# Reading a nanobody interface on dihydrofolate reductase

The target is dihydrofolate reductase from Candidatus Legionella polyplacis, an enzyme that makes tetrahydrofolate. The binder is a nanobody, a single antibody domain that grips mainly through three loops, CDR1 to CDR3.

Target sequence: MIAVVDKRGALGKNNSLLCYLPDDLKIFKRVTMGLPVIMGRNTFISIGEKPLVGRLNLVLSNRNFNFYKSKYEKNNVKILSSLEDTLNVVKDYKESVVIGGAMVYRKFFPFVSKIYLTVIHNIFKADVYFPKFNINNWKISRKILKLKDDFNPFDFTFYCYVKR

Starting binder sequence: QVQLQESGGGLEQPGGSLRLSCATSGVTLSNYALGWYRQAPGKQRELVATFPSSDIINYADFVEGRFTISRDNAKNTVYLQMNGLRPEDTAVYYCHAANIQSYAAADIEYWGQGTQVTVSS

In silico complex, binder last:
């Protein structure tokens, strides 16, 4: 599971990211490249309804499933209607990554063994939040501080949490 | 495709004012981080003023309240009002836009060709 949050666990507002943070976008690409990525319909819309290159894109849609399947399904895009169908697809892979949104994070959280979490050192206006989790059930395997610069407007910390 | 075109540069006296405009096409401005950067000869491009998100404005320290970034979403235009100009403000000023709707947006940033601002010494 990979996410970017503010100090309060906010994910975003109005189907947009919290801010432009190119060094974090590089981390996202590095973590997810070559892996199946699991996302909701709103997340697929936010990336322009185009698959992330070099990755198998698994898009959850229960509303308008047949429409989305007929329109978007291709070699690197699979439209799925349930958690169970998604787990059946990813069981043949060493690793897969949940990339959002908030509903998909909540649905898949019981099955996640690793959380990549970027915490932006600011508080934003937001309408969706990352699921709260008990930090005592997780070990920090990596922690990297990145300072703001001319292109990255805020300090952020990248965490890798591994399930105990 | 997104296109950015700067205008409003020119020659000015110290203490003078200029208003830079960046006309955008192919964008909905609320979906983009927007900004102004500058580059003097022999120097690296540096931040002047940005909207890193729709609700936040960020200024470089050297601006010291002299410049104001703004936007008009109906006209698809970003502005930089530059007051109290100094000779050290002499540079090419670039408009920048980056899509903030997606984690994949790192490949979806755009620069204008720049507009020259010259402040006489």
């Amino acid at each position: 599971m990979i996410a970017v949050v503010d100090k309060r666990g906010a994910l975003g507002k109005n189907n947009s990211l919290l801010c432009y943070l190119p060094d974090d976008l590089k981390i996202f690409k590095r973590v997810t490249m070559g892996l199946p990525v699991i996302m909701g319909r709103n997340t697929f819309i936010s990336i322009g309804e185009k698959p992330l290159v070099g990755r198998l894109n698994l898009v959850l849609s229960n509303r308008n499933f047949n429409f989305y399947k007929s329109k978007y399904e291709k070699n690197n895009v699979k439209i799925l209607s349930s958690l169970e169908d998604t787990l059946n697809v990813v069981k043949d892979y060493k690793e897969s990554v949940v990339i959002g949104g908030a509903m998909v994070y909540r649905k898949f959280f019981p099955f996640v063994s690793k959380i990549y979490l970027t915490v932006i050192h600011n508080i934003f206006k937001a309408d969706v939040y990352f699921p709260k989790f008990n930090i005592n059930n997780w070990k920090i395997s990596r922690k990297i501080l990145k300072l703001k610069d001319d292109f990255n407007p805020f300090d952020f910390t990248f965490y890798c949490y591994v399930k105990r | 495709q997104v296109q950015l075109q700067e205008s409003g540069g020119g020659l000015e006296q110290p203490g003078g004012s200029l208003r830079l405009s960046c006309a955008t096409s192919g964008v909905t401005l609320s979906n983009y981080a927007l900004g102004w950067y500058r580059q003097a000869p022999g120097k690296q491009r540096e931040l002047v003023a940005t909207f890193p998100s729709s609700d936040i404005i960020n200024y470089a320290d050297f601006v010291e309240g002299r410049f104001t970034i703004s936007r008009d979403n109906a006209k698809n235009t970003v502005y930089l009002q530059m007051n109290g100009l100094r000779p050290e403000d002499t540079a090419v000023y670039y408009c920048h836009a980056a899509n903030i709707q997606s984690y994949a947006a790192a490949d979806i940033e755009y620069w204008g060709q720049g507009t020259q601002v010259t402040v006489s010494s």

Numbering simply counts along each chain as shown, not by an antibody scheme. Structures and binding changes alike are computed, not measured.

The site combines the target's K13-Y20 loop, the helix from D24 to K29, the region around S46 and I47, and a patch formed by F124 and D149-F154. In the starting model, binder Y103 (CDR3) sits among target V4, L17, L25 and F28, while I100 pairs backbone to backbone with L17. In CDR2, D55 forms a salt bridge with K13, I56 packs against F124 and F154, and P52 sits on P153. A33 and A98 both rest on Y20.

Each variant below is compared with the parent, the best design so far.

## S30->E + N58->I + S102->A + A104->G

Problem: Is S30->E + N58->I + S102->A + A104->G, spread over all three CDRs, likely to be harmful to binding?

Solution: No, likely beneficial; this variant becomes the parent. N58 only grazes P153, whereas I58 packs against P153 and F154, probably because it offers more greasy surface. A102 gives up the packing of S102 on I47, G104 makes only slight contact with L25, and position 30 touches nothing steadily in either design. The four substitutions share the credit.

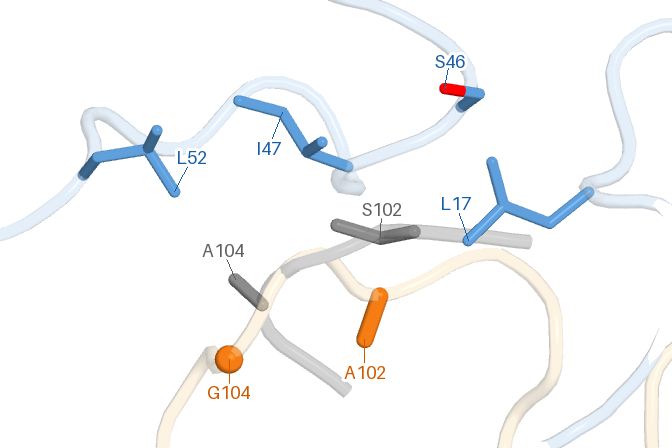
Close-up of S102->A and A104->G near target L17, S46, I47 and L52, with old side chains gray, new ones orange and target residues blue. Throughout, dashed lines are the polar contacts of just the one model drawn; a bond that most other predictions lack is treated as absent in the text.

## I100->V + Y103->S

Problem: Does the I100->V + Y103->S variant, changed twice in CDR3, lose affinity for the target?

Solution: Yes, a large loss is predicted, and the parent stays. In the parent, I100 packs on S16 and C19, and Y103 on L17 and F28. The variant has no dependable modelled pose, so its new contacts cannot be read. Serine lacks tyrosine's aromatic ring, which may matter more than the small trim at position 100, but the pair was not separated.

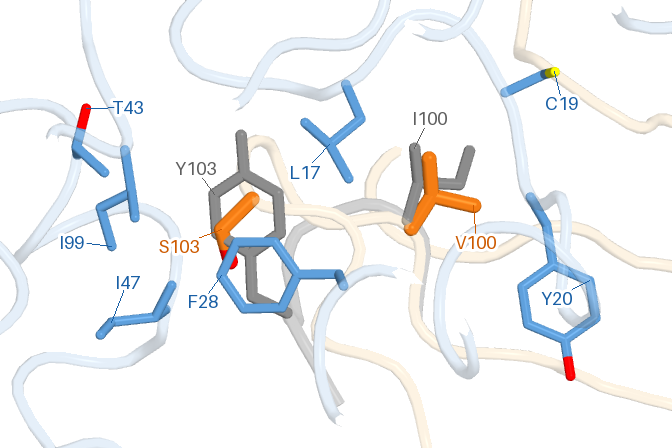
Close-up of Y103->S and I100->V, laid onto the parent's pose, near target L17, C19, Y20, F28, T43, I47 and I99.

## A98->I + Y103->V + G104->A

Problem: Should I prioritize A98->I + Y103->V + G104->A, all in CDR3, when choosing which binders to make?

Solution: No, deprioritize it; binding is predicted to fall far, and the parent is kept. There, A98 rests on Y20, Y103 packs on L17 and F28, and G104 just brushes L25. No trustworthy placement emerges for the variant. Valine keeps some greasy character at 103 but loses the aromatic ring, a plausible contributor. The bulkier I98 could also be at fault.

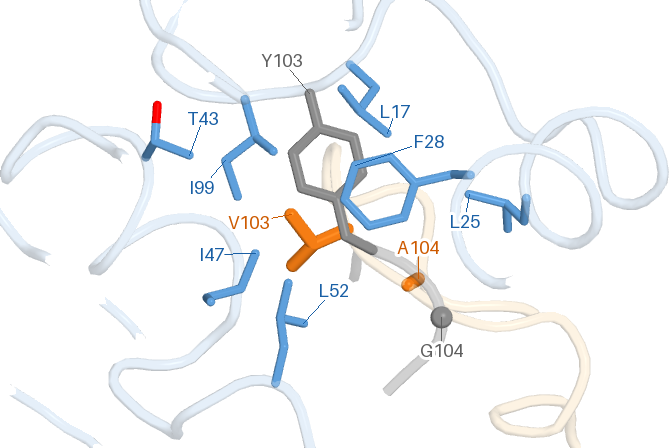
Close-up of Y103->V and G104->A, laid onto the parent's pose, near target L17, L25, F28, T43, I47, L52 and I99.

## D55->R + I58->T

Problem: For the D55->R + I58->T variant, both in CDR2, what is the direction of any change in binding to the target?

Solution: Sharply downward: binding is predicted to deteriorate, and the parent stands. Its D55 lies near target K125, with only light contact, and its I58 packs on P153 and F154. The variant's own contacts are too uncertain to describe. Arginine would bring positive charge towards a lysine, a likely mismatch, while the smaller T58 offers less to pack with.

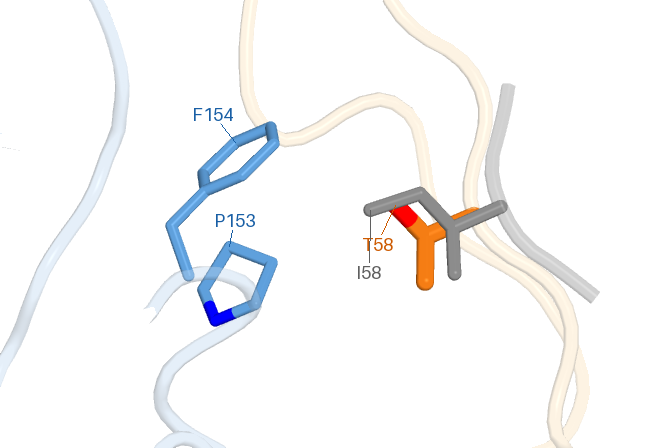
Close-up of I58->T near target P153 and F154.

## I58->S + I108->A

Problem: Would you expect I58->S (CDR2) + I108->A (CDR3) to help this binder engage the target?

Solution: No, it is predicted to hinder engagement badly, so the parent is unchanged. I58 covers P153 and F154; I108 makes only slight contact with Y20 and L25. Both replacements are smaller and probably give up greasy surface, though the model finds no reliable pose in which to check this.

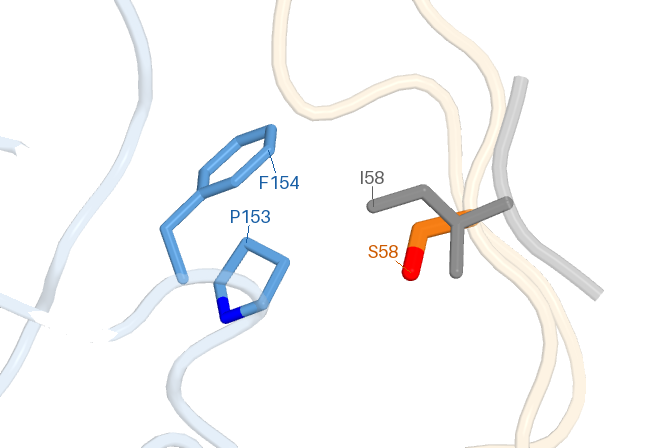
Close-up of I58->S near target P153 and F154.

## S53->K + A98->F + A102->T

Problem: Is complex formation with the target favoured or disfavoured by S53->K (CDR2) + A98->F + A102->T (both CDR3)?

Solution: Strongly disfavoured, by prediction; the parent remains. It has small side chains at all three places: S53 on C19, A98 on Y20, and A102 lightly touching L17, L25 and S46. Each replacement is larger, so crowding is a reasonable suspicion, but the binding pose is unresolved and the culprit unknown.

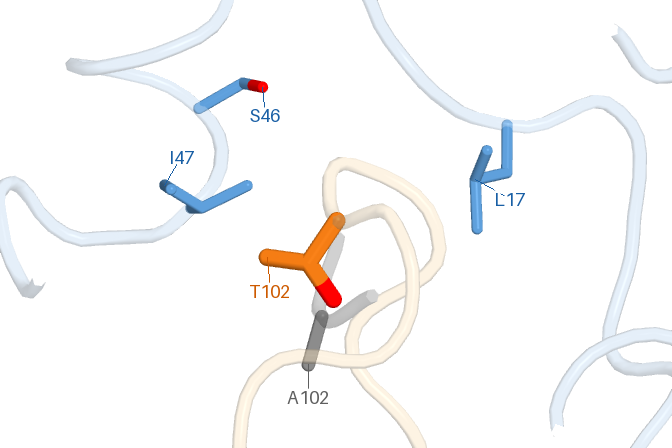
Close-up of A102->T near target L17, S46 and I47.

## Q101->R + A102->S

Problem: Is Q101->R + A102->S, a neighbouring pair in CDR3, likely to be harmful to binding?

Solution: No, likely neutral; the parent is retained. Its Q101 side chain hydrogen-bonds to the backbone of N15 and packs on S16 and S46, yet R101 holds no steady contact. S102 touches much the same residues as A102, adding a light contact with I47. The contacts do not show what offsets the loss at 101.

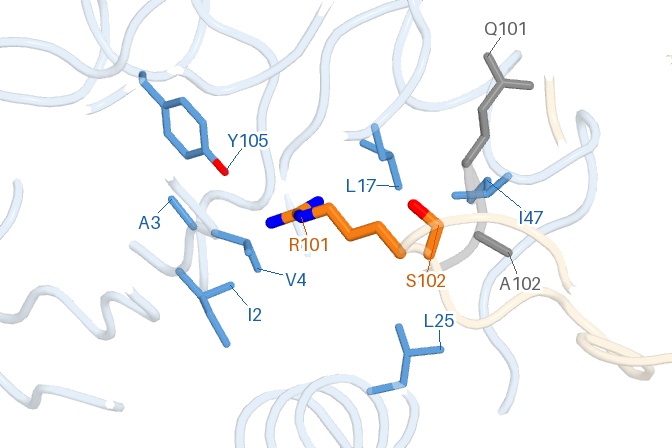
Close-up of Q101->R and A102->S, with the old binder laid onto the new pose, near target I2, A3, V4, L17, L25, I47 and Y105.

## A33->P + I58->K + Y103->F

Problem: Does the A33->P + I58->K + Y103->F variant, with one change in each CDR, lose affinity for the target?

Solution: Yes, much affinity is predicted to be lost, and the parent holds. A33 packs on Y20, I58 on P153 and F154, and Y103 on L17 and F28. F103 keeps the aromatic ring and drops only the hydroxyl, so it is not an obvious cause. K58 puts a charge where a greasy side chain had packed, which may cost more. No settled pose is available to decide.

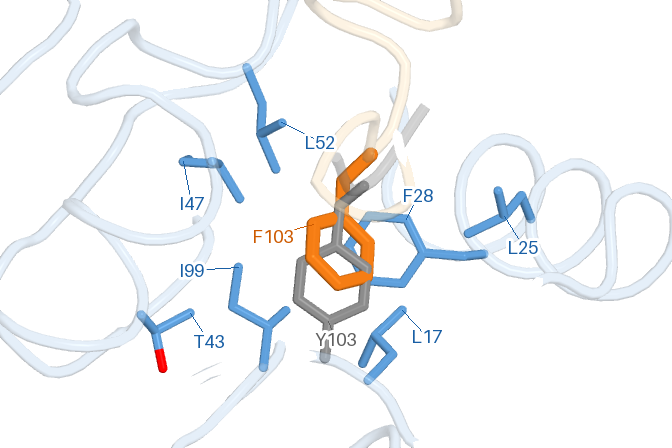
Close-up of Y103->F near target L17, L25, F28, T43, I47, L52 and I99.

## P52->R + I58->R + G104->S

Problem: Should I prioritize P52->R + I58->R (CDR2) + G104->S (CDR3) when choosing which binders to make?

Solution: No, deprioritize it; a steep fall in binding is predicted, and the parent carries on. P52 and I58 both pack on P153 and F154, and P52 also pairs backbone to backbone with Y20. Two arginines probably exchange that greasy contact for charge that is costly to bury. G104 only brushes L25, and the variant's pose is unclear.

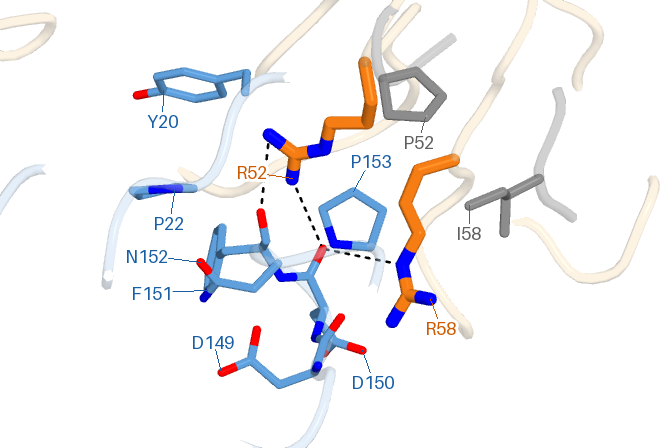
Close-up of P52->R and I58->R near target Y20, P22, D149, D150, F151, N152 and P153.

## L34->I + A105->S + D107->E

Problem: For the L34->I (CDR1) + A105->S + D107->E (both CDR3) variant, what is the direction of any change in binding to the target?

Solution: Upward: binding is predicted to improve, and this variant becomes the parent. None of the three original residues makes steady contact. Now S105 packs on I47, while E107 packs on L25, F28 and K29 and forms a salt bridge with R55. Glutamate has the same charge as aspartate but is longer, which may explain its reach. The binder also shifts: N31 gains hydrogen bonds to S16 and the backbone of N14, while Y37 and L47 lose theirs to D150. Credit stays shared.

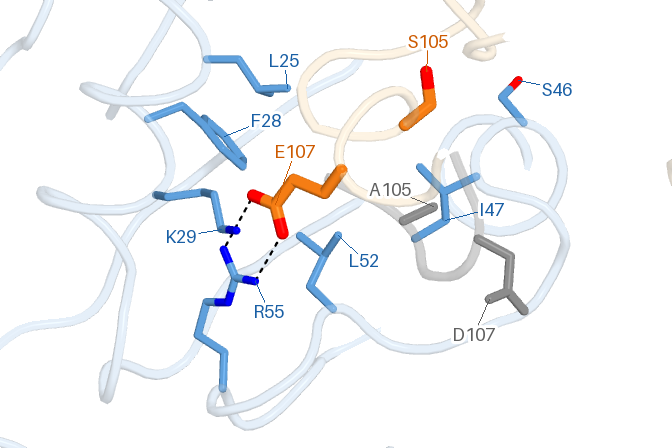
Close-up of D107->E and A105->S, with the old binder laid onto the new pose, near target L25, F28, K29, S46, I47, L52 and R55.

## I58->H + A102->S

Problem: Would you expect I58->H (CDR2) + A102->S (CDR3) to help this binder engage the target?

Solution: Yes, it is predicted to help, and it becomes the parent. H58 still packs on P153, as I58 does. A102 makes only light contacts, whereas S102 hydrogen-bonds to S46, plausibly because serine brings a polar hydroxyl. Elsewhere, S53 gains a hydrogen bond to the backbone of L18, and Y103 trades packing on L17 for L25. The two substitutions are not separated.

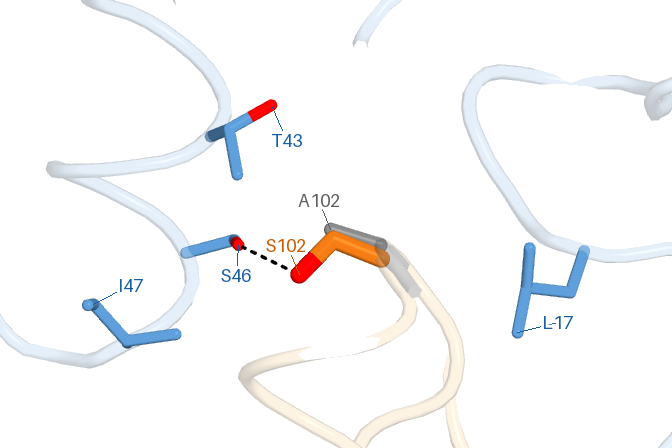
Close-up of A102->S near target L17, T43, S46 and I47.

## H58->N + Q101->I + S105->V + E107->D

Problem: Is complex formation with the target favoured or disfavoured by H58->N (CDR2) + Q101->I + S105->V + E107->D (all CDR3)?

Solution: Strongly disfavoured, the model predicts; the parent stays in place. It has H58 on P153, Q101 on S46, S105 on S46 and I47, and E107 bridging to R55 while packing on F28 and K29. D107 keeps the charge but is shorter, so it may fail to reach R55. With four changes and no firm pose, that remains a guess.

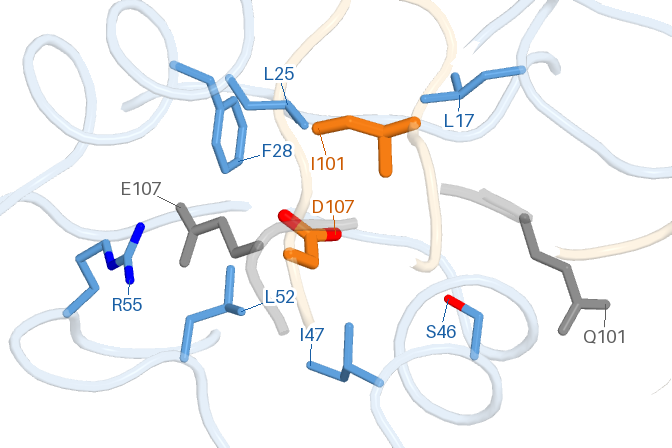
Close-up of Q101->I and E107->D, laid onto the parent's pose, near target L17, L25, F28, S46, I47, L52 and R55.

## N31->V + D55->T + I56->A + A106->P

Problem: Is N31->V (CDR1) + D55->T + I56->A (CDR2) + A106->P (CDR3) likely to be harmful to binding?

Solution: Yes, likely very harmful; the parent is kept. Its N31 hydrogen-bonds to S16 and the backbone of N14, D55 forms a salt bridge with K13, I56 packs on F124 and F154, and A106 packs on L25. V31 cannot hydrogen-bond through its side chain, and T55 has no charge to offer K13. Those losses probably contribute, but the variant's contacts cannot be trusted.

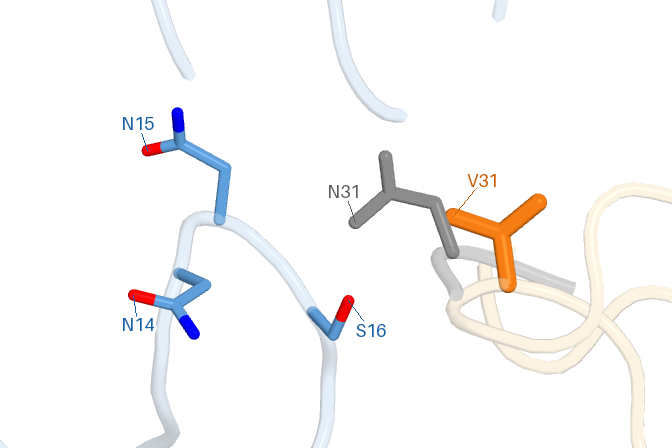
Close-up of N31->V near target N14, N15 and S16.

## S53->G + I56->T + N99->D + G104->D

Problem: Does the S53->G + I56->T (CDR2) + N99->D + G104->D (CDR3) variant lose affinity for the target?

Solution: Yes, a large loss is predicted, and the parent remains. This time the pose can be read. D104 gains a salt bridge with R55, but G53 loses the hydrogen bond to L18's backbone, T56 no longer packs on F154, and D99 drops the hydrogen bond to S46's backbone. N31 and S102 lose hydrogen bonds too. One new charge pair apparently does not repay so many losses.

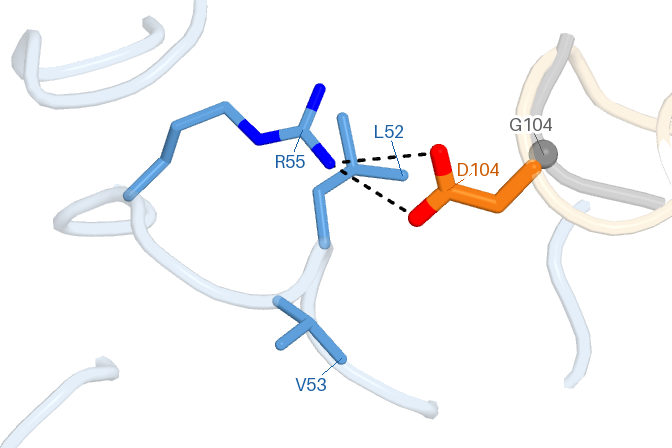
Close-up of G104->D, with the old binder laid onto the new pose, near target L52, V53 and R55.

## A98->F + Q101->Y

Problem: Should I prioritize A98->F + Q101->Y, both in CDR3, when choosing which binders to make?

Solution: No, deprioritize it; binding is predicted to fall far, and the parent is unchanged. A98 packs on Y20 and Q101 on S46. Both replacements are large and aromatic, so they may crowd a closely packed loop. The model gives no dependable pose to confirm it.

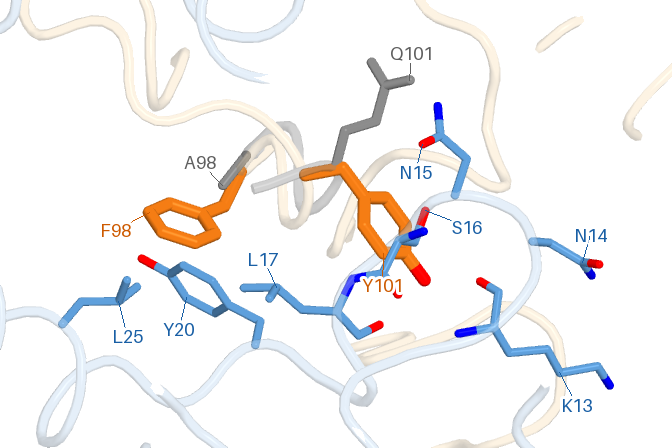
Close-up of Q101->Y and A98->F, laid onto the parent's pose, near target K13, N14, N15, S16, L17, Y20 and L25.

## A33->L + S53->R + N99->A + Y103->D

Problem: For the A33->L (CDR1) + S53->R (CDR2) + N99->A + Y103->D (CDR3) variant, what is the direction of any change in binding to the target?

Solution: Steeply downward: binding is predicted to deteriorate, and the parent stands. Its Y103 packs among I2, A3, V4, L25 and F28, and hydrogen-bonds to D24. D103 would bring negative charge to a greasy pocket beside another acid, a probable clash of chemistry. A33's packing on Y20 and the hydrogen bonds of S53 and N99 to the backbones of L18 and S46 are also at stake. The new pose is unresolved.

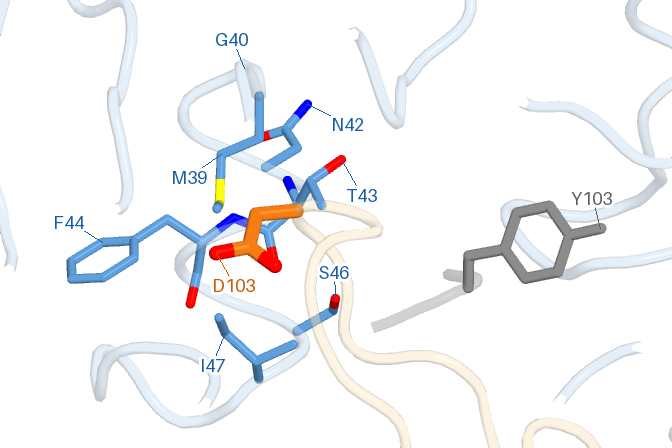
Close-up of Y103->D, laid onto the parent's pose, near target M39, G40, N42, T43, F44, S46 and I47.

## S53->D + D55->Y + Y103->P + G104->S

Problem: Would you expect S53->D + D55->Y (CDR2) + Y103->P + G104->S (CDR3) to help this binder engage the target?

Solution: No, it is predicted to hinder engagement severely, and the parent is retained. Y55 cannot supply the negative charge that D55 presents to K13, and P103 has neither the ring nor the hydroxyl that Y103 uses around F28 and D24. Either could weaken the fit. S53 and G104 change as well, and no reliable pose separates the effects.

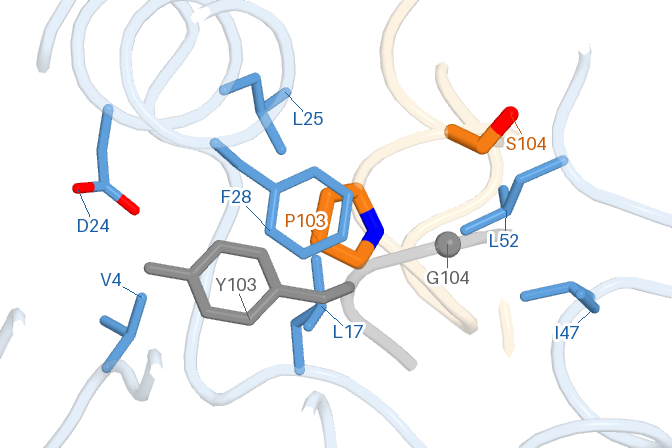
Close-up of Y103->P and G104->S near target V4, L17, D24, L25, F28, I47 and L52.

## The best design

The overall best is the I58->H + A102->S variant, predicted to bind far better than the starting design. Against that start it carries S30->E, L34->I, N58->H, A104->G, A105->S and D107->E; position 102 has returned to its original serine.

Final binder sequence: QVQLQESGGGLEQPGGSLRLSCATSGVTLENYAIGWYRQAPGKQRELVATFPSSDIIHYADFVEGRFTISRDNAKNTVYLQMNGLRPEDTAVYYCHAANIQSYGSAEIEYWGQGTQVTVSS

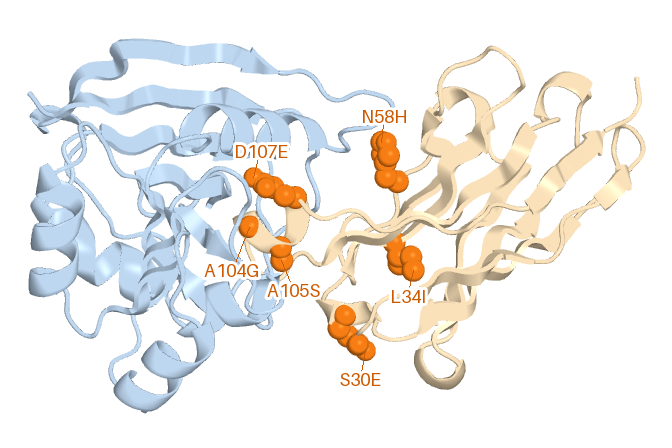
The whole final complex, with the target pale blue, the binder pale orange and the side chains that differ from the start shown as orange spheres.

## What this target wants from a binder

No substitution was tested alone, so these are leanings in the predictions, not proven rules. They favor tyrosine at 103, where an aromatic ring meets the greasy pocket around L25 and F28 and a hydroxyl can meet D24; serine, valine, phenylalanine, aspartate and proline all appear in variants that fall far. They favor an acid at 55 facing K13, and glutamate rather than aspartate at 107, long enough to meet R55.

At 58, isoleucine and histidine, which pack on P153, appear in the gains. Smaller or positively charged replacements appear in the losses. Small residues seem to suit 53 and 98, although glycine at 53 also sits in a losing variant. Position 102 accepts alanine or serine, while 101 is ambiguous: arginine comes through a neutral variant, isoleucine and tyrosine do not.

Asparagines at 31 and 99 are worth keeping for their hydrogen bonds to the target's loop and the backbone of S46. The predictions advise against bulk beside Y20, against positive charge near K13 or P153, and against trading several established contacts for one new salt bridge.